We start with a nanobody of 125 residues, modelled against a LysR family transcriptional regulator from an unclassified Marinomonas. The target sequence may be just one domain of that protein.

Here is the target: MQLDDILKLDIKLLVAFATIMEEGSVSRAAEKLGVTQPALSKSLQRLRELFKDSLFTRQAYGLTPTARASELHDLIQPILSSLSELMSSKYLGFKKPRSPL

And here is the starting design: QVQLQESGGGLVQAGGSLRLSCAASGHTSSIRATGWFRQAPGKEREFVGAISYTGRLISYADSVKDRFTISRDNAKNTVYLEMNNLKPEDTAVYYCAAIRLLSEFSRDEGSYNYWGQGTQVTVSS

This is the structural model for those sequences.
């Protein structure tokens, strides 16, 4: 993978994608992320352009992921898991947790 | 969207060993970490241990440290709890639970979004 390709990746877009996958709804995902629904719809459009896929299709009862979206979610699971570990207190400039007393 | 099923519980004599399994199905890509909790009769449910999806974060309750081992087989979407040197005090219903992908690794049961039905472990003296 080329360095230039990695630099196009926005972690906020990956989080947006994973949140839509978990919620099954753009409106609920926007609420969970603390953004407006138009802002999240814009992020979804950027994801569609990046991955050349619709990612989600509308059904009577909400969004259904495409086969490509399911494959991407499997790839993103270890990525987001590792990023969460990177952001844990173990690797940040925290001292050992103290009792809140 | 994520279903968890425990198996491997039963009756075992003190000092014995038992391995519990937690099989995940459904939207398993939504799992950040899987943990084990237990509830003895008349007691509050307590944390036993947990393992992150990557396997790099593992935590145990002090009472089971050195006797219990948590491992993960991601190809099978299964987490195991190997329990060695079992004591009567380990008698409880054991629950498998999982944290959503976008949540923090945690020992707190309130952070767990998906729960199994539980499996009974009975340790006789």
């Amino acid at each position: 993978m080329q360095l230039d390709d990695i630099l196009k990746l926005d972690i906020k877009l990956l989080v947006a994608f994973a949140t839509i996958m978990e919620e099954g709804s753009v409106s609920r995902a926007a609420e969970k992320l603390g953004v407006t629904q138009p802002a999240l719809s814009k992020s979804l459009q950027r994801l569609r352009e990046l991955f050349k896929d619709s990612l989600f299709t509308r059904q009577a009862y909400g969004l259904t992921p495409t086969a490509r979206a399911s494959e991407l979610h499997d790839l993103i699971q270890p990525i987001l898991s590792s990023l969460s570990e990177l952001m844990s207190s173990k690797y940040l400039g925290f001292k050992k947790p103290r009792s809140p007393l | 969207q994520v279903q968890l099923q425990e198996s491997g519980g039963g009756l075992v004599q003190a000092g014995g060993s038992l391995r519990l399994s937690c099989a995940a199905s459904g939207h398993t890509s939504s799992i950040r970490a899987t943990g084990w909790f237990r509830q003895a009769p008349g007691k509050e449910r307590e944390f036993v241990g947990a393992i992150s999806y990557t396997g790099r974060l593992i935590s145990y309750a002090d009472s089971v440290k050195d006797r219990f081992t948590i491992s993960r087989d991601n190809a099978k979407n299964t987490v195991y709890l190997e329990m060695n040197n079992l004591k009567p005090e380990d008698t409880a219903v054991y629950y498998c639970a999982a944290i959503r992908l976008l949540s923090e690794f945690s020992r707190d049961e309130g952070s767990y979004n998906y729960w199994g039905q539980g499996t009974q472990v009975t340790v006789s003296s």

Every structure and every verdict on binding here comes from computation, with no experiment behind it.

All three binding loops rest against target helices. In CDR1, Ser29 meets the target's His73 and Asp74, the backbones of Thr28 and Ile31 hydrogen-bond to its Gln77, and Arg32 reaches its Ser81 and Ser84. In CDR2, Tyr53 lies against target Gln77 and Pro78, while Thr54, Arg56 and Leu57 gather around target Glu85. In CDR3, Arg100, Leu101 and Leu102 surround target Glu22.

## Arg56 to Ile

Our first mutant changes Arg56 to Ile in CDR2, and predicted affinity decreases. Arginine makes a salt bridge with target Glu85 and a hydrogen bond to target Ser82. Isoleucine can make neither and only grazes Glu85. The binder's Ser29 gains contacts with target His73, Asp74 and Gln77, but apparently these don't cover the loss.

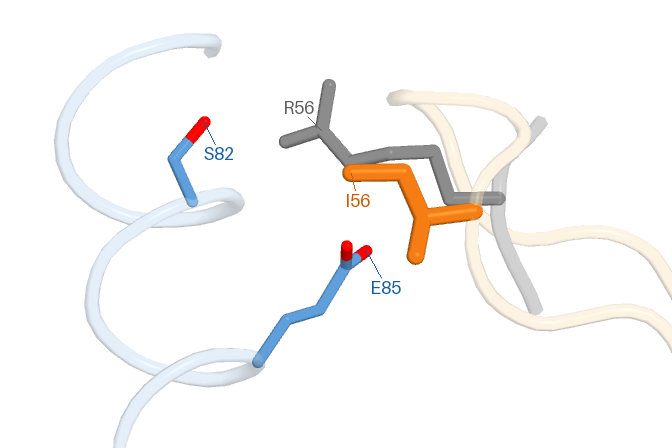
Arg56 to Ile beside target Ser82 and Glu85, with the old side chain in gray, the new one in orange and target residues in blue. These views use one predicted model apiece and draw its polar contacts as dashes; the discussion ignores those that don't recur across predictions.

## Arg100 to Leu, Glu104 to Leu

In CDR3, Arg100 to Leu with Glu104 to Leu scores far below the starting design. Arg100 lies against target Glu22 and forms a salt bridge with Glu23, though it also sits near the target's like-charged Lys32. Glu104 has no steady partner on the target. The mutant can't be placed reliably. Losing the salt bridge is a plausible cause, but we can't separate the two swaps.

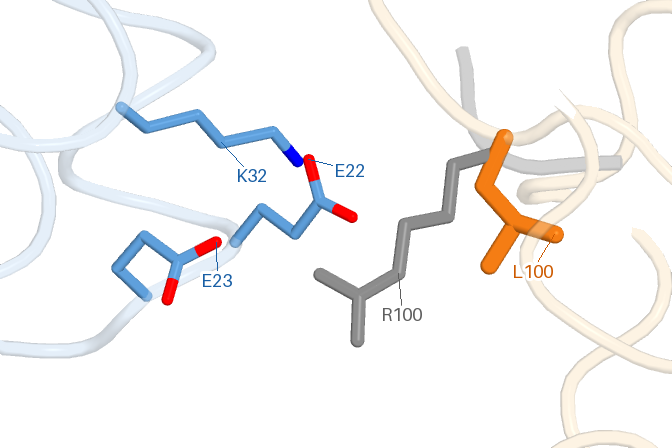
Arg100 to Leu, with target Glu22, Glu23 and Lys32.

## Arg32 to Asp, Leu102 to Tyr

Now take Arg32 to Asp in CDR1 and Leu102 to Tyr in CDR3. The predicted effect is strongly negative. Arg32 touches target Ser81 and hydrogen-bonds to Ser84, while Leu102 fits against target Ala18, Thr19 and Glu22. After the swaps, no convincing arrangement emerges. Aspartate may be too short and unwelcome on this acidic face, tyrosine may be too bulky, or both.

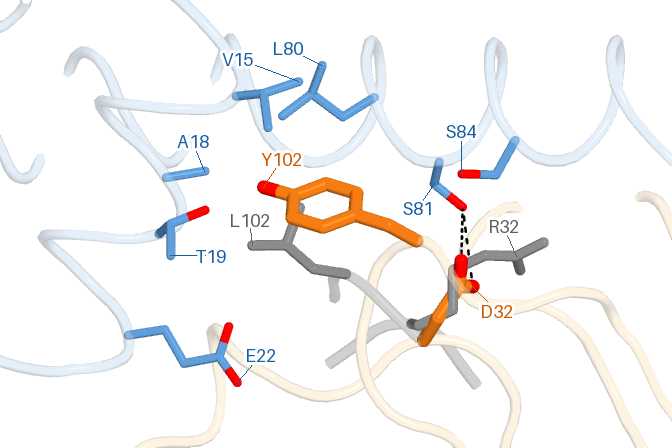
Arg32 to Asp and Leu102 to Tyr, with target residues including Ala18, Thr19, Glu22, Ser81 and Ser84.

## Tyr53 to Arg

Tyr53 to Arg, alone in CDR2, comes out far behind in the prediction. The tyrosine rests against target Gln77 and Pro78, and with arginine the binder's position becomes uncertain. Aromatic rings sit well against proline, and a flexible, charged chain is probably a poor substitute.

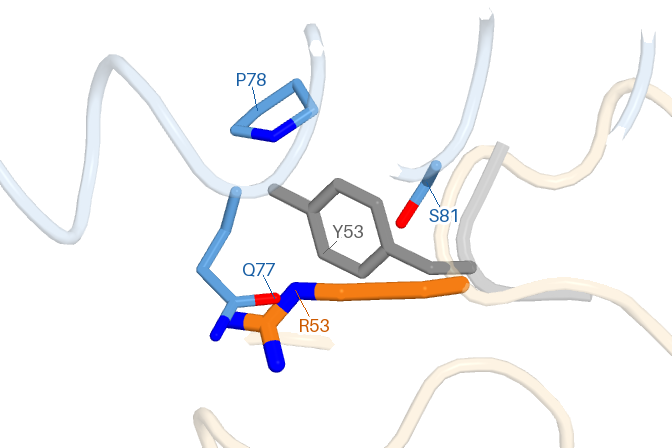
Tyr53 to Arg near target Gln77, Pro78 and Ser81.

## Ser52 to Ile, Glu104 to Gln

With Ser52 to Ile in CDR2 and Glu104 to Gln in CDR3, predicted affinity decreases sharply. Ser52 only brushes target Glu85, Glu104 has no lasting contact, and the mutant gives no dependable complex to inspect. The contacts don't explain a loss this large.

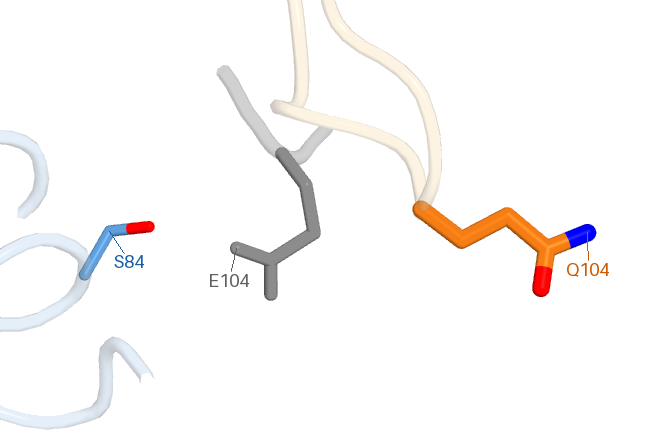
Glu104 to Gln near target Ser84, with the mutant laid onto the earlier design's pose.

## Ser30 to Thr

Back in CDR1, Ser30 to Thr scores below the starting design. Serine makes glancing contact with target Glu22 and His73, and threonine does the same while also skimming Gln77. Next door, the binder's Ser29 gains contacts with target His73, Asp74 and Gln77. Nothing obvious is lost, so perhaps a branched side chain suits the loop's shape less well.

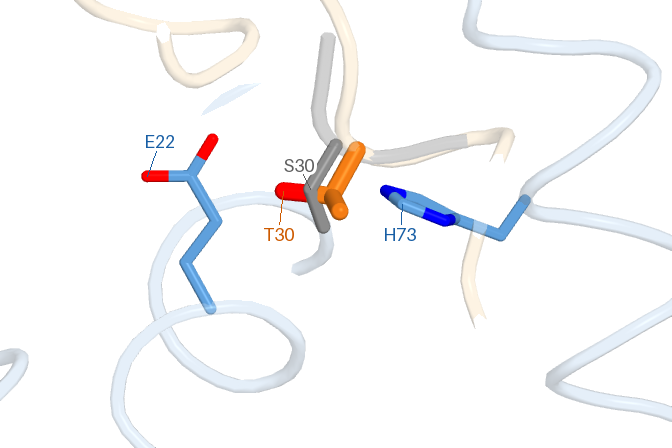
Ser30 to Thr beside target Glu22 and His73.

## Ser30 to Gly

At the same position, Ser30 to Gly scores above the starting design. Glycine keeps only a light touch on target His73. The binder's Ser29 adds a hydrogen bond to that histidine and settles against target Asp74 and Gln77. But we saw those same gains in two mutants that fell behind, so they can't be the whole explanation. Since threonine hurts and glycine helps, the loop may prefer less bulk or more backbone freedom here. We carry Gly30 forward in the best design so far.

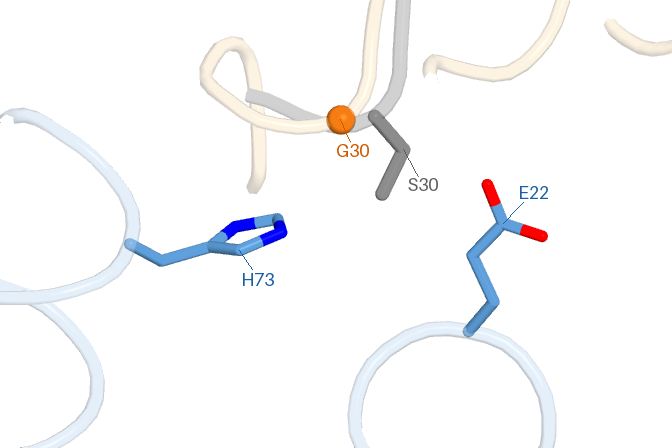
Ser30 to Gly beside target Glu22 and His73.

## Tyr53 to Arg, alongside Gly30

Tyr53 to Arg returns on this new background, and the predicted effect is again strongly negative. The ring that covers target Gln77 and Pro78 is gone, and the binder has no well-defined placement. Glycine in CDR1 doesn't rescue the swap.

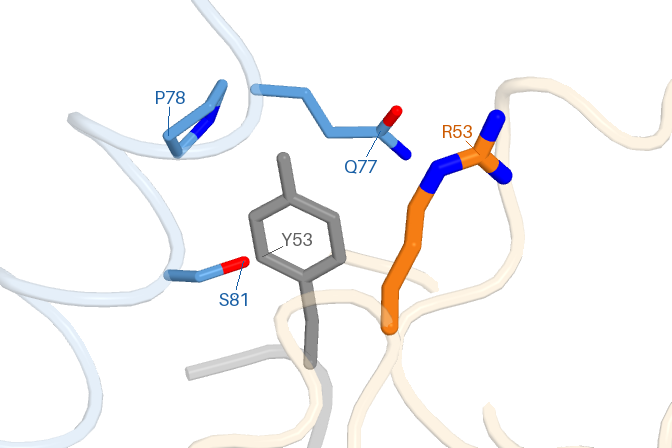
Tyr53 to Arg, with target Gln77, Pro78 and Ser81.

## Arg56 to Leu, Leu102 to Thr

Pairing Arg56 to Leu with Leu102 to Thr gives a mutant that scores far below the best design so far. Leucine can't reproduce the arginine's bonds to target Ser82 and Glu85. Threonine offers less nonpolar surface than Leu102 presents to target Ala18, Thr19 and Glu22. Either could matter, and the modelled complex is too uncertain to read new contacts from.

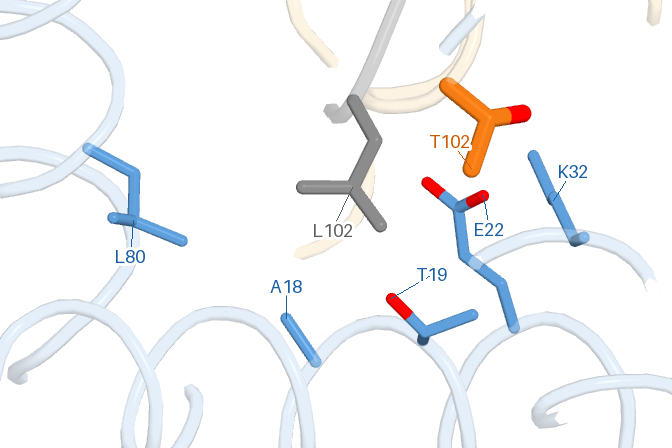
Leu102 to Thr laid onto the earlier design's pose, with target Ala18, Thr19, Glu22, Lys32 and Leu80.

## Tyr53 to Phe, Leu102 to Met

Next come Tyr53 to Phe and Leu102 to Met, and predicted affinity increases. Phenylalanine keeps the contacts with target Gln77 and Pro78, which suggests the hydroxyl is dispensable. Methionine still meets target Ala18 and Glu22, keeping the backbone hydrogen bond to the latter, and trades Thr19 for Val15 and Leu80. Its longer, flexible chain may fit that hydrophobic patch better. The binder's Arg100 also gains a salt bridge with target Glu22. Neither swap is tested alone, so the credit goes to the pair, and both join Gly30 in the best design so far.

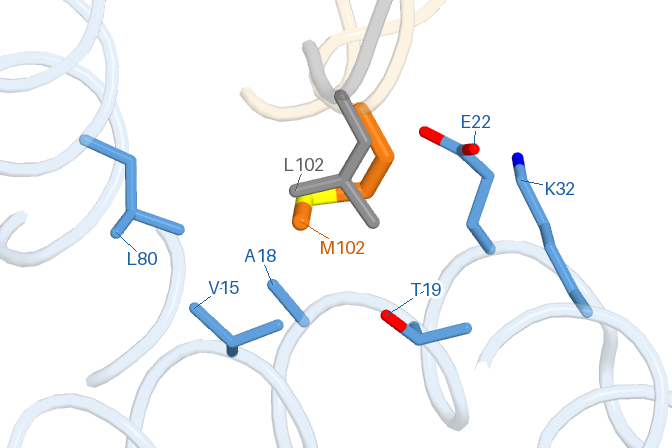
Leu102 to Met among target Val15, Ala18, Thr19, Glu22, Lys32 and Leu80.

## Leu57 to Thr

Leu57 to Thr in CDR2 comes out far behind that design in the prediction. Leucine leans on target Glu85, whereas threonine hardly reaches it or the target's own Leu101. The salt bridge from binder Arg100 to target Glu22 also disappears. Leucine's longer nonpolar chain may help hold the whole binder in position.

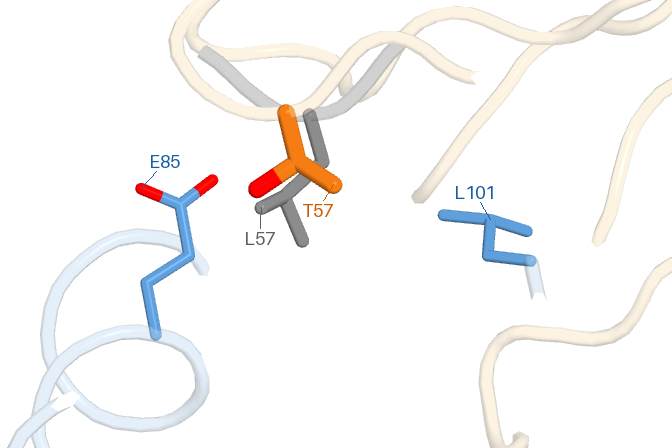
Leu57 to Thr, with the target's Glu85 and Leu101.

## Arg56 to Asn, Arg107 to Leu

For Arg56 to Asn in CDR2 with Arg107 to Leu in CDR3, the predicted effect is about neutral. Asparagine gives up the salt bridge to target Glu85 and the bond to Ser82, but it hydrogen-bonds to Glu85, and so now does the binder's Ser52. Position 107 shifts its contact from the target's Leu101 to the neighbouring Pro100. The new contacts may offset the lost ones. Neither swap is kept.

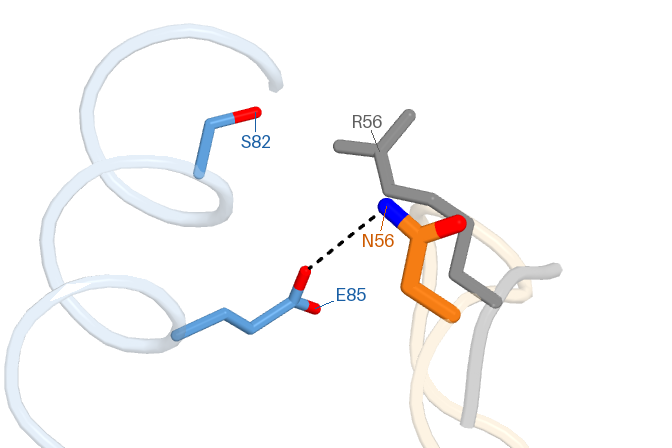
Arg56 to Asn beside target Ser82 and Glu85.

## Arg32 to Thr

Change Arg32 to Thr in CDR1, and predicted affinity decreases steeply. Arginine hydrogen-bonds to target Ser84, and with threonine the binder finds no clear seat. Threonine can form hydrogen bonds too, so the problem may be reach or lost positive charge. Both ideas also fit the earlier mutant with aspartate here.

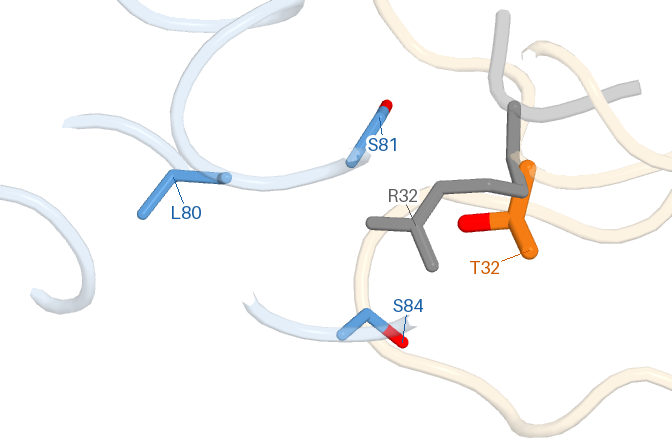
Arg32 to Thr near target Leu80, Ser81 and Ser84.

## Arg56 to Lys, Leu57 to Val

Together, Arg56 to Lys and Leu57 to Val score far below the best design so far. Both original CDR2 residues press against target Glu85, and the arginine adds its salt bridge and its bond to target Ser82. The mutant's placement is unreliable, even though lysine keeps the charge and valine stays nonpolar. Length and shape probably matter, at one position or both.

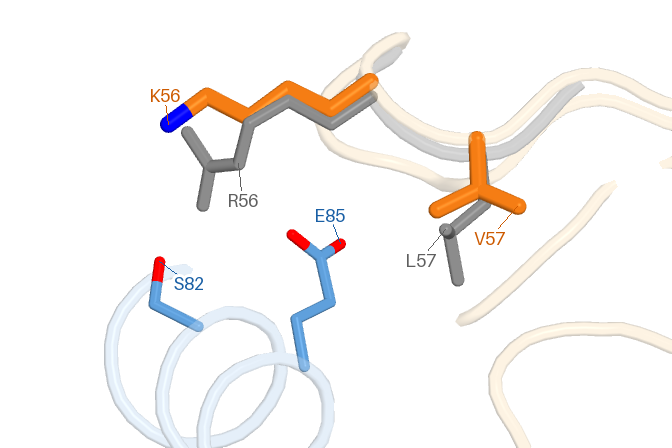
Arg56 to Lys and Leu57 to Val laid onto the earlier design's pose, beside target Ser82 and Glu85.

## Leu101 to Trp

In the binder's CDR3, Leu101 to Trp has a large negative predicted effect. This leucine nestles against target His73 and Gln77 while its backbone hydrogen-bonds to target Glu22. With tryptophan, no trustworthy fit appears. The big ring may not have room between those helices.

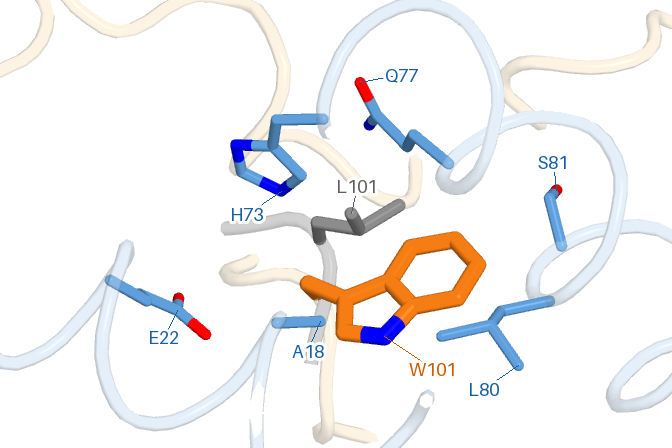
Binder Leu101 to Trp among target Ala18, Glu22, His73, Gln77, Leu80 and Ser81.

## Ser29 to Asn, Leu57 to Arg

The mutant with Ser29 to Asn in CDR1 and Leu57 to Arg in CDR2 comes out far behind in the prediction. Ser29 hydrogen-bonds to target His73 and sits close against Asp74 and Gln77, so asparagine may crowd the site. Arginine might seem a natural partner for target Glu85, but it replaces a nonpolar contact and puts another charge beside binder Arg56. With two swaps and no settled structure, the cause stays open.

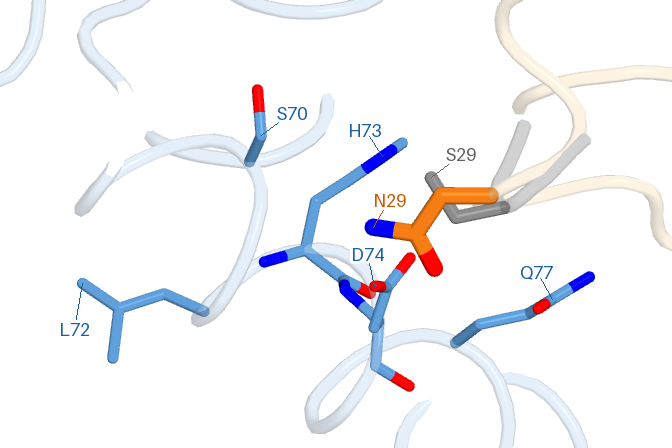
Ser29 to Asn laid onto the earlier design's pose, with target residues including His73, Asp74 and Gln77.

## Thr54 to Asp

With Thr54 to Asp in CDR2, predicted affinity decreases greatly. Threonine touches target Ser81 and Glu85 and hydrogen-bonds to the glutamate. The mutant can't be positioned with confidence, plausibly because a hydrogen-bond donor has become a negative charge facing another negative charge.

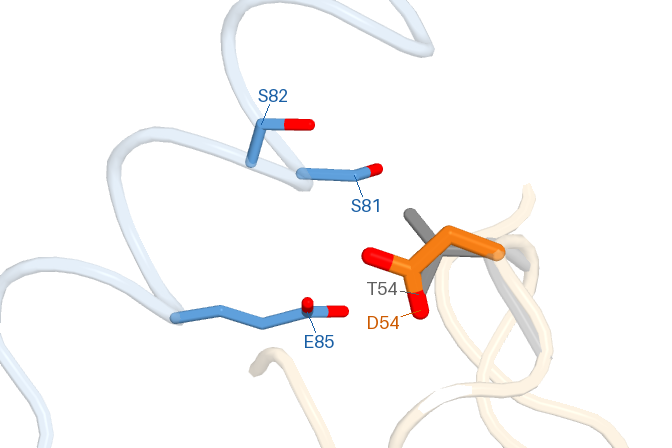
Thr54 to Asp near target Ser81, Ser82 and Glu85.

## What this target wants

The best design overall carries Ser30 to Gly, Tyr53 to Phe and Leu102 to Met. It scores far above the start in the prediction, and its interface is modelled with moderate confidence.

Here is its sequence: QVQLQESGGGLVQAGGSLRLSCAASGHTSGIRATGWFRQAPGKEREFVGAISFTGRLISYADSVKDRFTISRDNAKNTVYLEMNNLKPEDTAVYYCAAIRLMSEFSRDEGSYNYWGQGTQVTVSS

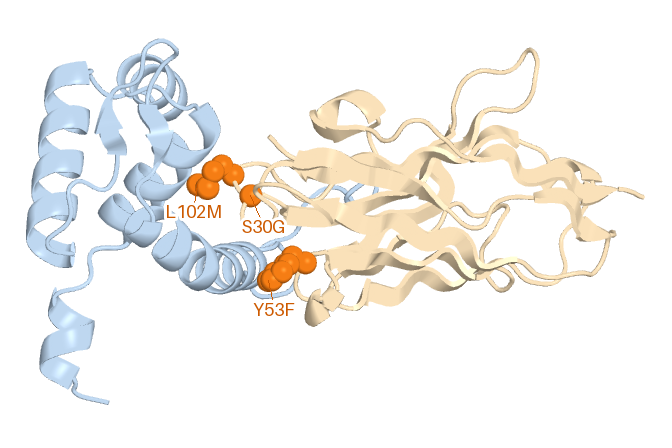
The whole final complex, with the target in pale blue, the binder in pale orange and the side chains that differ from the start as orange spheres.

So what do the predictions favor? In CDR1, they favor glycine at 30 and a long arginine at 32 reaching target Ser84. The best design also keeps a small serine at 29 against target His73, and backbone bonds from 28 and 31 to target Gln77.

In CDR2, they favor an aromatic ring at 53 over target Gln77 and Pro78. Around target Glu85, they favor threonine at 54, leucine at 57 and a hydrogen-bond donor at 56, where arginine serves and asparagine holds level in one paired mutant.

In CDR3, they favor leucine at 101 and, alongside Phe53, a flexible methionine at 102 reaching target Val15 and Leu80, with Arg100 retained opposite target Glu22 and Glu23.

The predictions argue against an acid at 54, arginine at 53, a bulky ring at 101, a nonpolar residue at 56, and shorter side chains at 32 or 57. Around target Glu85, even swaps that preserve charge and nonpolar character can together cost a great deal of predicted affinity.